A cysteine, the first of an adjacent pair following two prolines in a loop, was the most distinctive residue of the site on the SCP2 domain-containing protein from Pacificimonas flava. Beside this loop lay a helical surface of mixed nonpolar residues and arginines.

Target sequence: MAFDFTALTQTTPVRGLPNWQIRLITAFRVGTMASRVRRDASERLSILLGGDERLRPFRIFVEELGKAWPDPFTVNPPCCAQLSFDEALMLETASLALSGKQDAFHAKLTDMLPLSVRRNLWHISRRLLTDFLKAAH

Starting 70-residue minibinder: MEKEEELFEKLYNKMVEKGVEIPISKEDVYEDFLKLVKEGLSEDQIYFELMFKMTELTQEQAEENERRNN

A model of the two together, with the target as the first chain:
Amino acid sequence: MAFDFTALTQTTPVRGLPNWQIRLITAFRVGTMASRVRRDASERLSILLGGDERLRPFRIFVEELGKAWPDPFTVNPPCCAQLSFDEALMLETASLALSGKQDAFHAKLTDMLPLSVRRNLWHISRRLLTDFLKAAH
Amino acid sequence: MEKEEELFEKLYNKMVEKGVEIPISKEDVYEDFLKLVKEGLSEDQIYFELMFKMTELTQEQAEENERRNN
Repeated sequence: MAFDFTALTQTTPVRGLPNWQIRLITAFRVGTMASRVRRDASERLSILLGGDERLRPFRIFVEELGKAWPDPFTVNPPCCAQLSFDEALMLETASLALSGKQDAFHAKLTDMLPLSVRRNLWHISRRLLTDFLKAAH
Repeated sequence: MEKEEELFEKLYNKMVEKGVEIPISKEDVYEDFLKLVKEGLSEDQIYFELMFKMTELTQEQAEENERRNN
């Protein structure tokens, strides 16, 4: 790993993240758990995301991320203070995509994801998360 | 121990083992648990609702702390 991921997860709690990342990961955790137990969380997710209009783009992003990941995505409980490896990687690559840092994005994921998958994830991240970042900030 | 108390202890310990931040007393969590049992939710649904409640409370505390520091 290019970064010391273990040290980051031990010293980078969820509270230390930018607000948009906190909202995104909280919504991701809540949505994932709600689906597993077959509870409708649409209203709750709308509140977390900052508006009903973000719900569909968010759900598409989560669906595409789940298809892209090579193993089941390890999702921590909604109020867990620490990020899983998968959660931290997802937030880092989302940040790179939103910042337009295409080479860094691909470099981060090349050992895990094929090119076609990375290209799709890049595009959906930039398309689907841009408005979320603006509203969450 | 009543069947409800056994279930509560199971779910409460599961939250603790998973590293869930619980910003209220165990007694208060138990009161929320009892309301959910009365709603007729399954064990997994009760667990989800408790987890979501802890998420809301943690966010409210973080927002309150920001207001005090500003």

All structures and changes in binding were predicted computationally, and none was measured experimentally. Each mutant of the binder was compared with its parent, the best design up to that point.

## Mutant 1: D44N

D44N was predicted to be deleterious and was discarded. D44, in the binder's third helix, had rested against target V37, whereas the mutant could not be placed reliably on the target. Asparagine is similar in size but uncharged, and the nonpolar contact did not explain why this mattered.

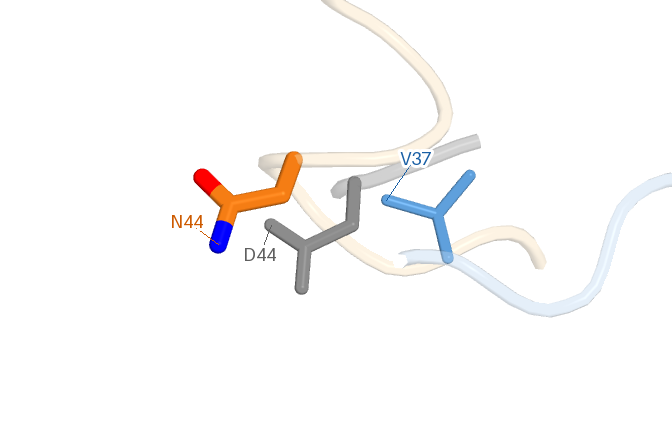
D44N beside target V37, with the old side chain in gray, the new one in orange and the target in blue. These views use one predicted model apiece and draw its polar contacts as dashes; the text counts only contacts that most of the models share.

## Mutant 2: F48I

F48I scored below the parent. From the third helix, F48 had spread across target V30, M33, A34, V37 and R39, but isoleucine gave no dependable binding arrangement. The shorter, branched side chain probably could not cover this largely nonpolar patch, and phenylalanine was retained.

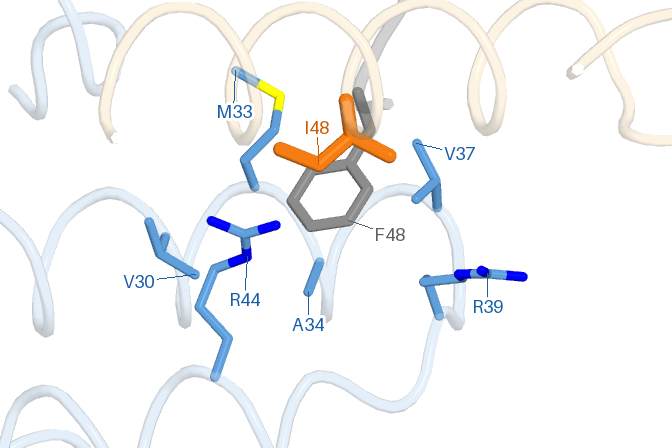
F48I with target V30, M33, A34, V37, R39 and R44.

## Mutant 3: E49A

The E49A mutant was expected to be a weaker binder and was set aside. Binder E49 had formed salt bridges with target R39 and R44. Alanine offers neither charge nor reach, which may explain why the modelled complex became uncertain.

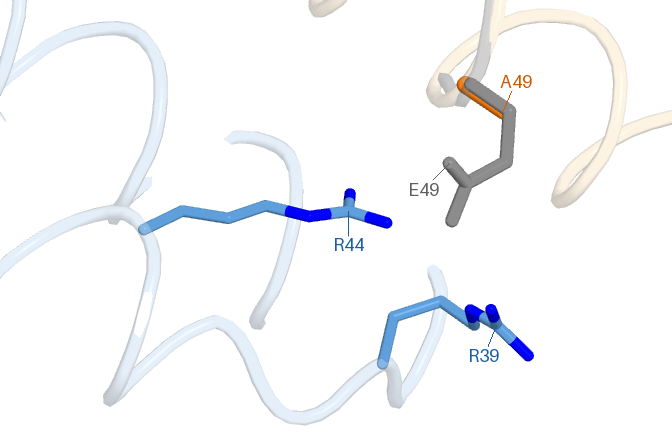
E49A laid onto the parent's pose, with target R39 and R44.

## Mutant 4: T55S

T55S was computed to be unfavorable, so threonine stayed. In the third helix, T55 had only grazed target T26, P78 and C79, yet removing its methyl group left the binder's placement in doubt. Such marginal contacts did not account for the result.

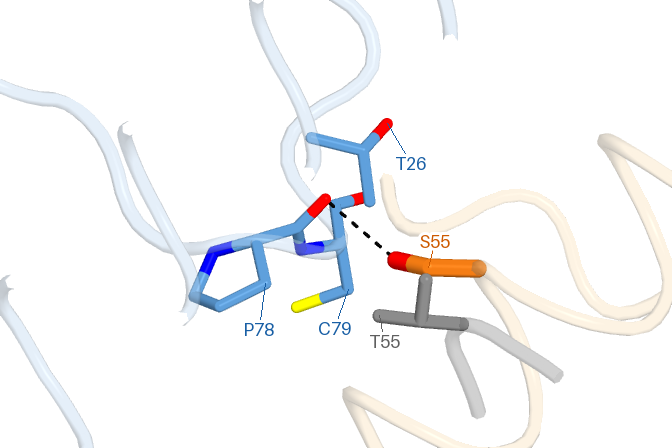
T55S near target T26, P78 and C79.

## Mutant 5: F52W

F52W was predicted to be beneficial, and this mutant became the parent. Binder F52 had lain against target V30 and R44; tryptophan preserved these contacts and also reached L48. The larger ring plausibly buried more nonpolar surface between the third helix and the target.

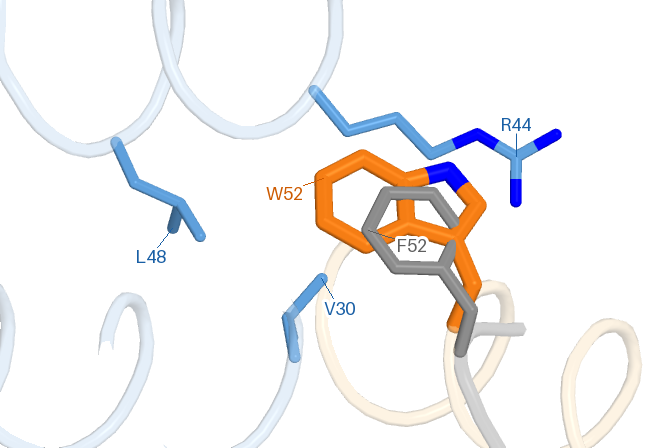
F52W with target V30, R44 and L48.

## Mutant 6: M51L

M51L scored above the parent and was carried forward. At this third-helix position, methionine and leucine both touched target M33, P77 and P78, so the contacts offered no explanation. Leucine is less flexible and may have filled the same space at a lower cost in conformational freedom.

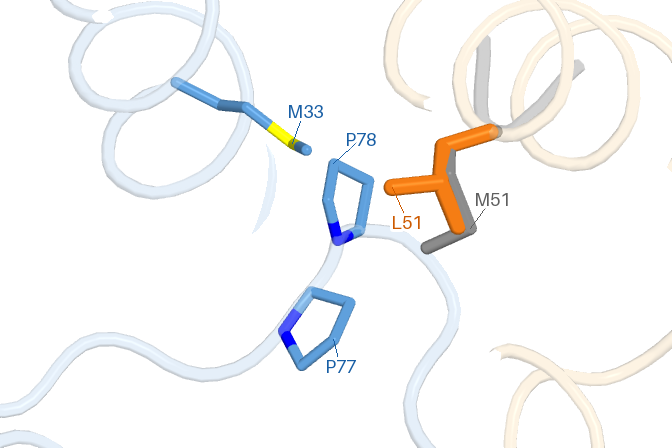
M51L with target M33, P77 and P78.

## Mutant 7: Q45H

Q45H was predicted to be strongly deleterious and was rejected. Binder Q45 had hydrogen-bonded to the backbone of target V37 while leaning on V37 and R39. With histidine, no trustworthy complex emerged. Its rigid ring may have been unable to present a hydrogen-bonding group where the glutamine amide had reached.

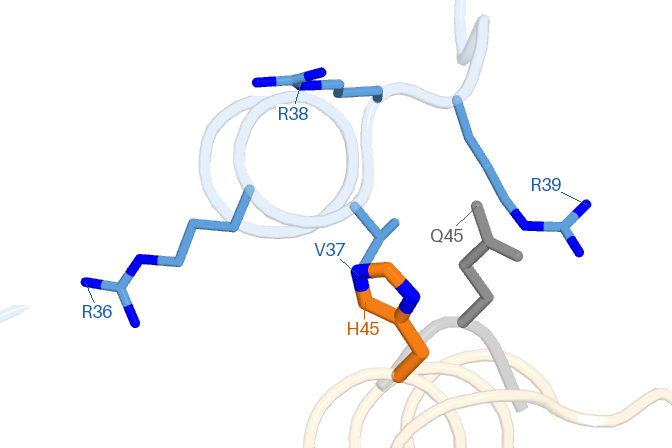
Q45H beside target R36, V37, R38 and R39.

## Mutant 8: Q59M

Q59M scored far above the parent and was adopted. Further along the third helix, Q59 had merely brushed target I47 and L48, whereas methionine settled against L48. Binder E21 also gained a contact with target A81. A flexible, nonpolar side chain probably suited this hydrophobic surface better than a polar amide.

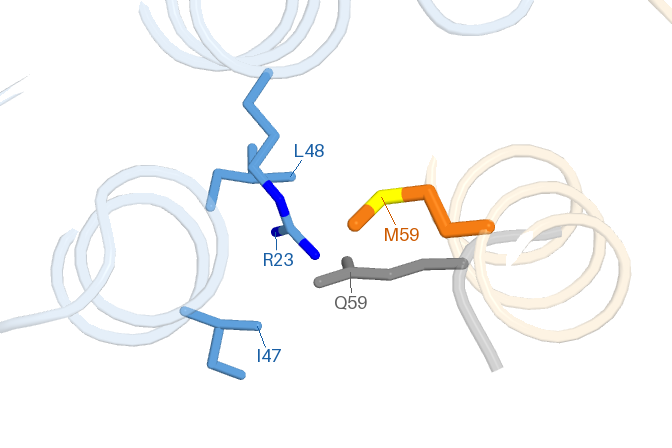
Q59M with target R23, I47 and L48.

## Mutant 9: E21M+E49I+E66A

E21M+E49I+E66A was computed to be highly unfavorable, and the parent stood. E21, in a binder loop, had made a salt bridge with target R15, a backbone hydrogen bond with C79 and a contact with A81. Binder E49 had paired with target R39 and R44, while E66 scarcely met target H137. The mutant had no well-defined position on the target. Losing E49 was a plausible cause, given E49A, but the changes could not be separated.

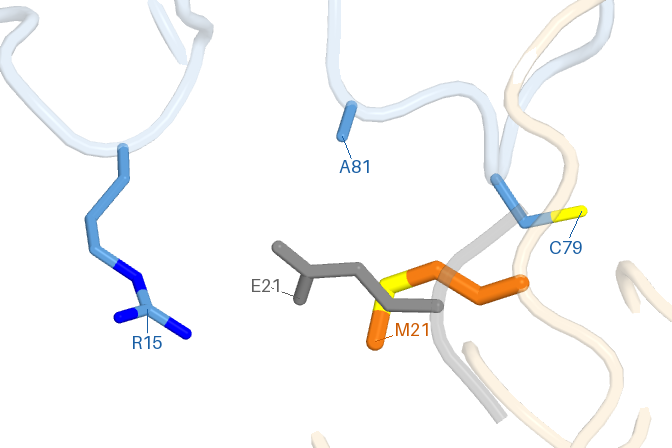
E21M with target R15, C79 and A81.

## Mutant 10: G19T+E21D+F48I

G19T+E21D+F48I was expected to give a much weaker binder and was dropped. In the parent, binder G19 and E21 had formed backbone hydrogen bonds with target A81 and C79, respectively, and F48 had covered the patch around target M33. The mutant could not be modelled on the target with confidence. F48I had already been predicted to be harmful alone, and the effects of the loop changes remained unresolved.

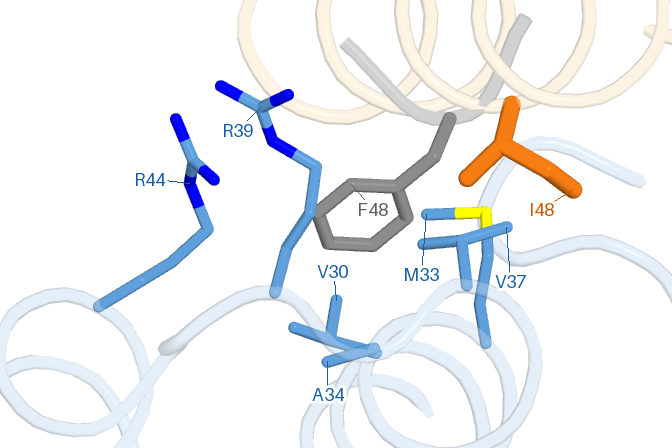
F48I among target V30, M33, A34, V37, R39 and R44.

## Mutant 11: F48L

F48L scored far below the parent and was not kept. Leucine still met target M33, A34, V37 and R39 but no longer reached V30. This suggested that hydrophobicity was insufficient here, and that the span and flat shape of the phenyl ring mattered.

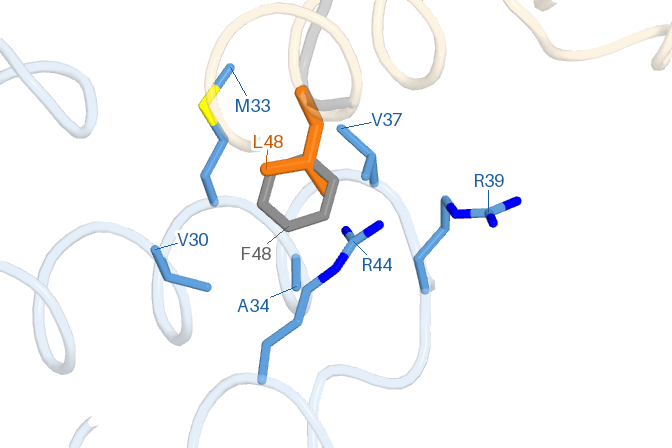
F48L with target V30, M33, A34, V37, R39 and R44.

## Mutant 12: V20I+E21L+A62E

Together, V20I+E21L+A62E were predicted to be helpful, and all three entered the parent. In the binder loop, V20 had touched target C79, while isoleucine also engaged P77 and C80. Binder L21 kept the backbone bond to C79 and the contact with A81 but lost the salt bridge to target R15. That arginine paired instead with E62 in the third helix, where alanine had made no lasting contact. Fuller loop packing and a relocated charge pair may both have contributed, although neither was isolated.

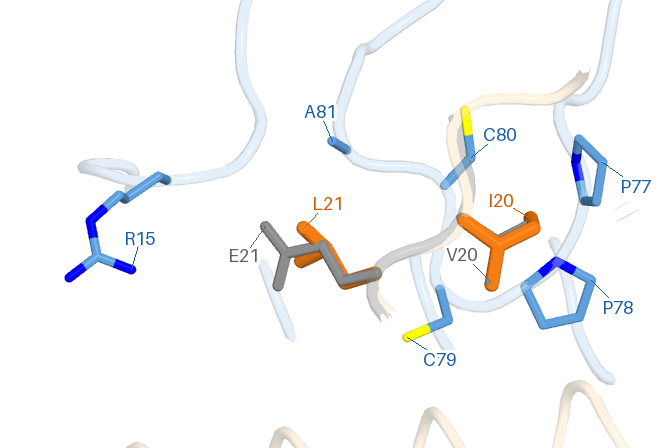
V20I and E21L with target R15 and the loop from P77 to A81.

## Mutant 13: L21Y+T58F

The L21Y+T58F mutant was expected to be a stronger binder and replaced the parent. Binder Y21 retained the backbone bond to target C79, lay against C79 rather than A81, and hydrogen-bonded to R15. In the third helix, T58 had only skimmed target C79, whereas F58 nestled against V14, R15 and I22. Binder M59 shifted from target L48 to I22, and E66 came to rest on target N19. The aromatic pair appeared to broaden the interface, but neither change could be credited alone.

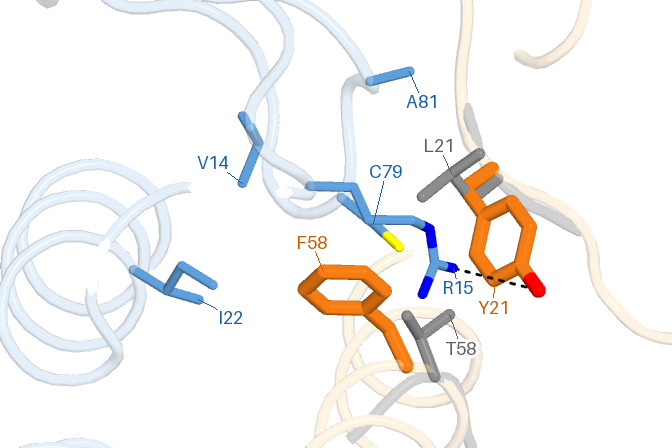
L21Y+T58F with target V14, R15, I22, C79 and A81.

## Mutant 14: F48M

F48M was predicted to be very harmful and was discarded. Methionine kept target M33 and V37 but gave up V30, A34 and R39. Binder D44 and Q45 also lost their hold on V37, including the hydrogen bond from Q45, although Y21 gained packing against target R15. The phenyl ring therefore seemed to help seat its neighbours as well as fill its own patch.

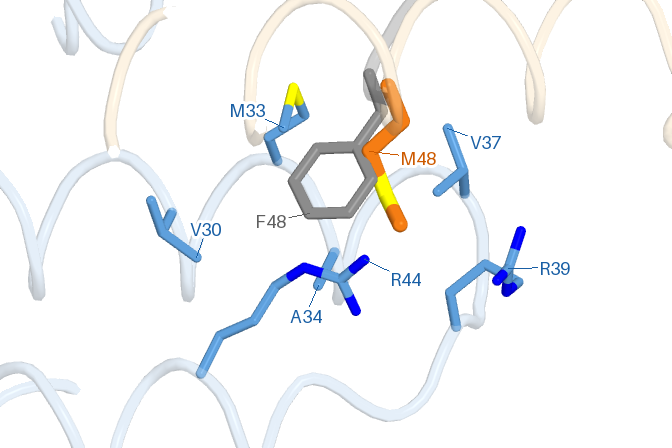
F48M with target V30, M33, A34, V37, R39 and R44.

## Mutant 15: F48Y+E49M

F48Y+E49M scored far below the parent, which was retained. Tyrosine lost target V30, and methionine touched R44 but could not replace the salt bridges to R39 and R44. Binder D44 and Q45 ceased to pack against target V37, while Y21 gained packing on R15. A poorly accommodated hydroxyl, the missing charge, or both could have been responsible.

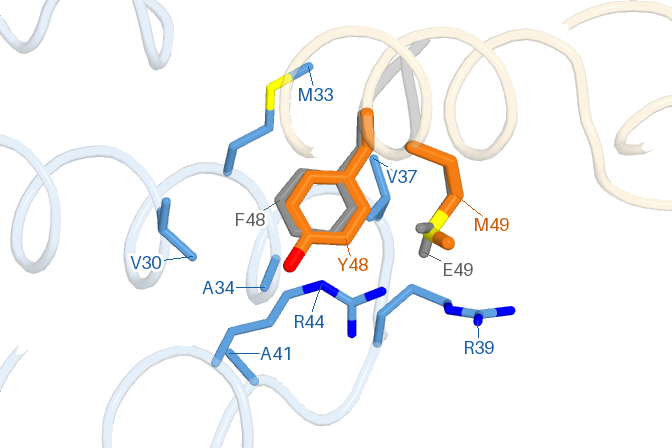
F48Y+E49M with target V30, M33, A34, V37, R39, A41 and R44.

## Mutant 16: W52Y

W52Y was predicted to be neutral, and the parent kept tryptophan. Tyrosine contacted the same target residues, V30, R44 and L48. Either aromatic side chain apparently sufficed, perhaps because both reached L48, which the original phenylalanine had not.

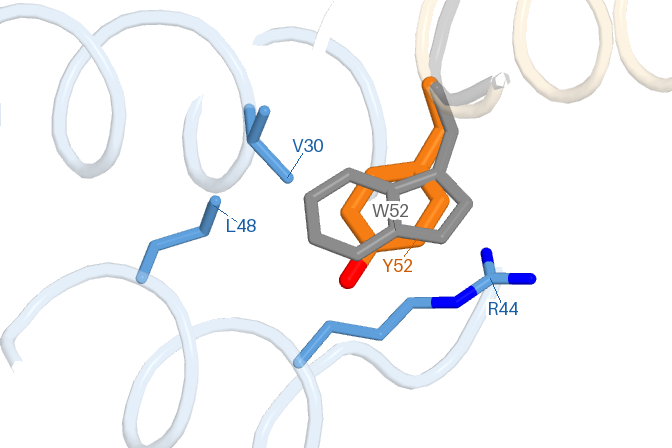
W52Y with target V30, R44 and L48.

## The final design and the preferences of the site

The best design was mutant 13, which carried V20I+E21Y+M51L+F52W+T58F+Q59M+A62E relative to the start. It scored far above the starting design, and its interface was predicted with confidence.

Final sequence: MEKEEELFEKLYNKMVEKGIYIPISKEDVYEDFLKLVKEGLSEDQIYFELLWKMTELFMEQEEENERRNN

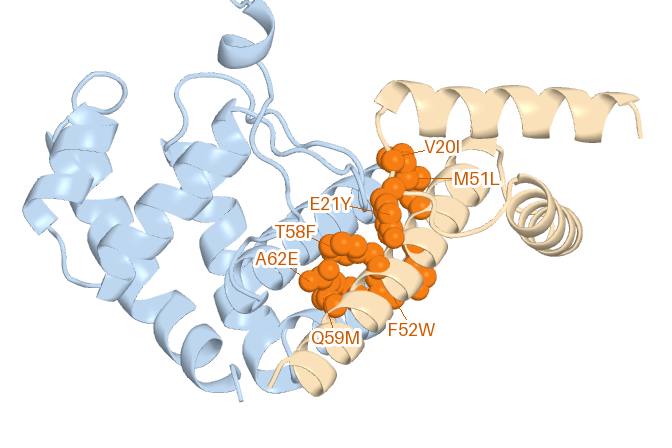
The final complex, with the target in pale blue, the binder in pale orange and side chains that differ from the start as orange spheres.

The predictions favored a binder helix centred on F48, whose ring covered the target patch from V30 to R39. It was flanked by Q45, bonded to the backbone of target V37, and by acidic E49, paired with target R39 and R44. Along the same helix, they preferred leucine at 51, tryptophan or tyrosine at 52, and especially nonpolar methionine at 59, which finally lay against target I22 and R23.

In the binder loop, G19 and Y21 made backbone hydrogen bonds to target A81 and C79. Nonpolar I20 against the target's cysteine loop was favored, as were aromatic Y21 and F58 and acidic E62 around target R15, though these were supported only in combinations.

The predictions argued against replacing F48 with an aliphatic side chain, removing the charge of E49, or combining F48Y with E49M. They also disfavored histidine at 45 and even the conservative changes D44N and T55S.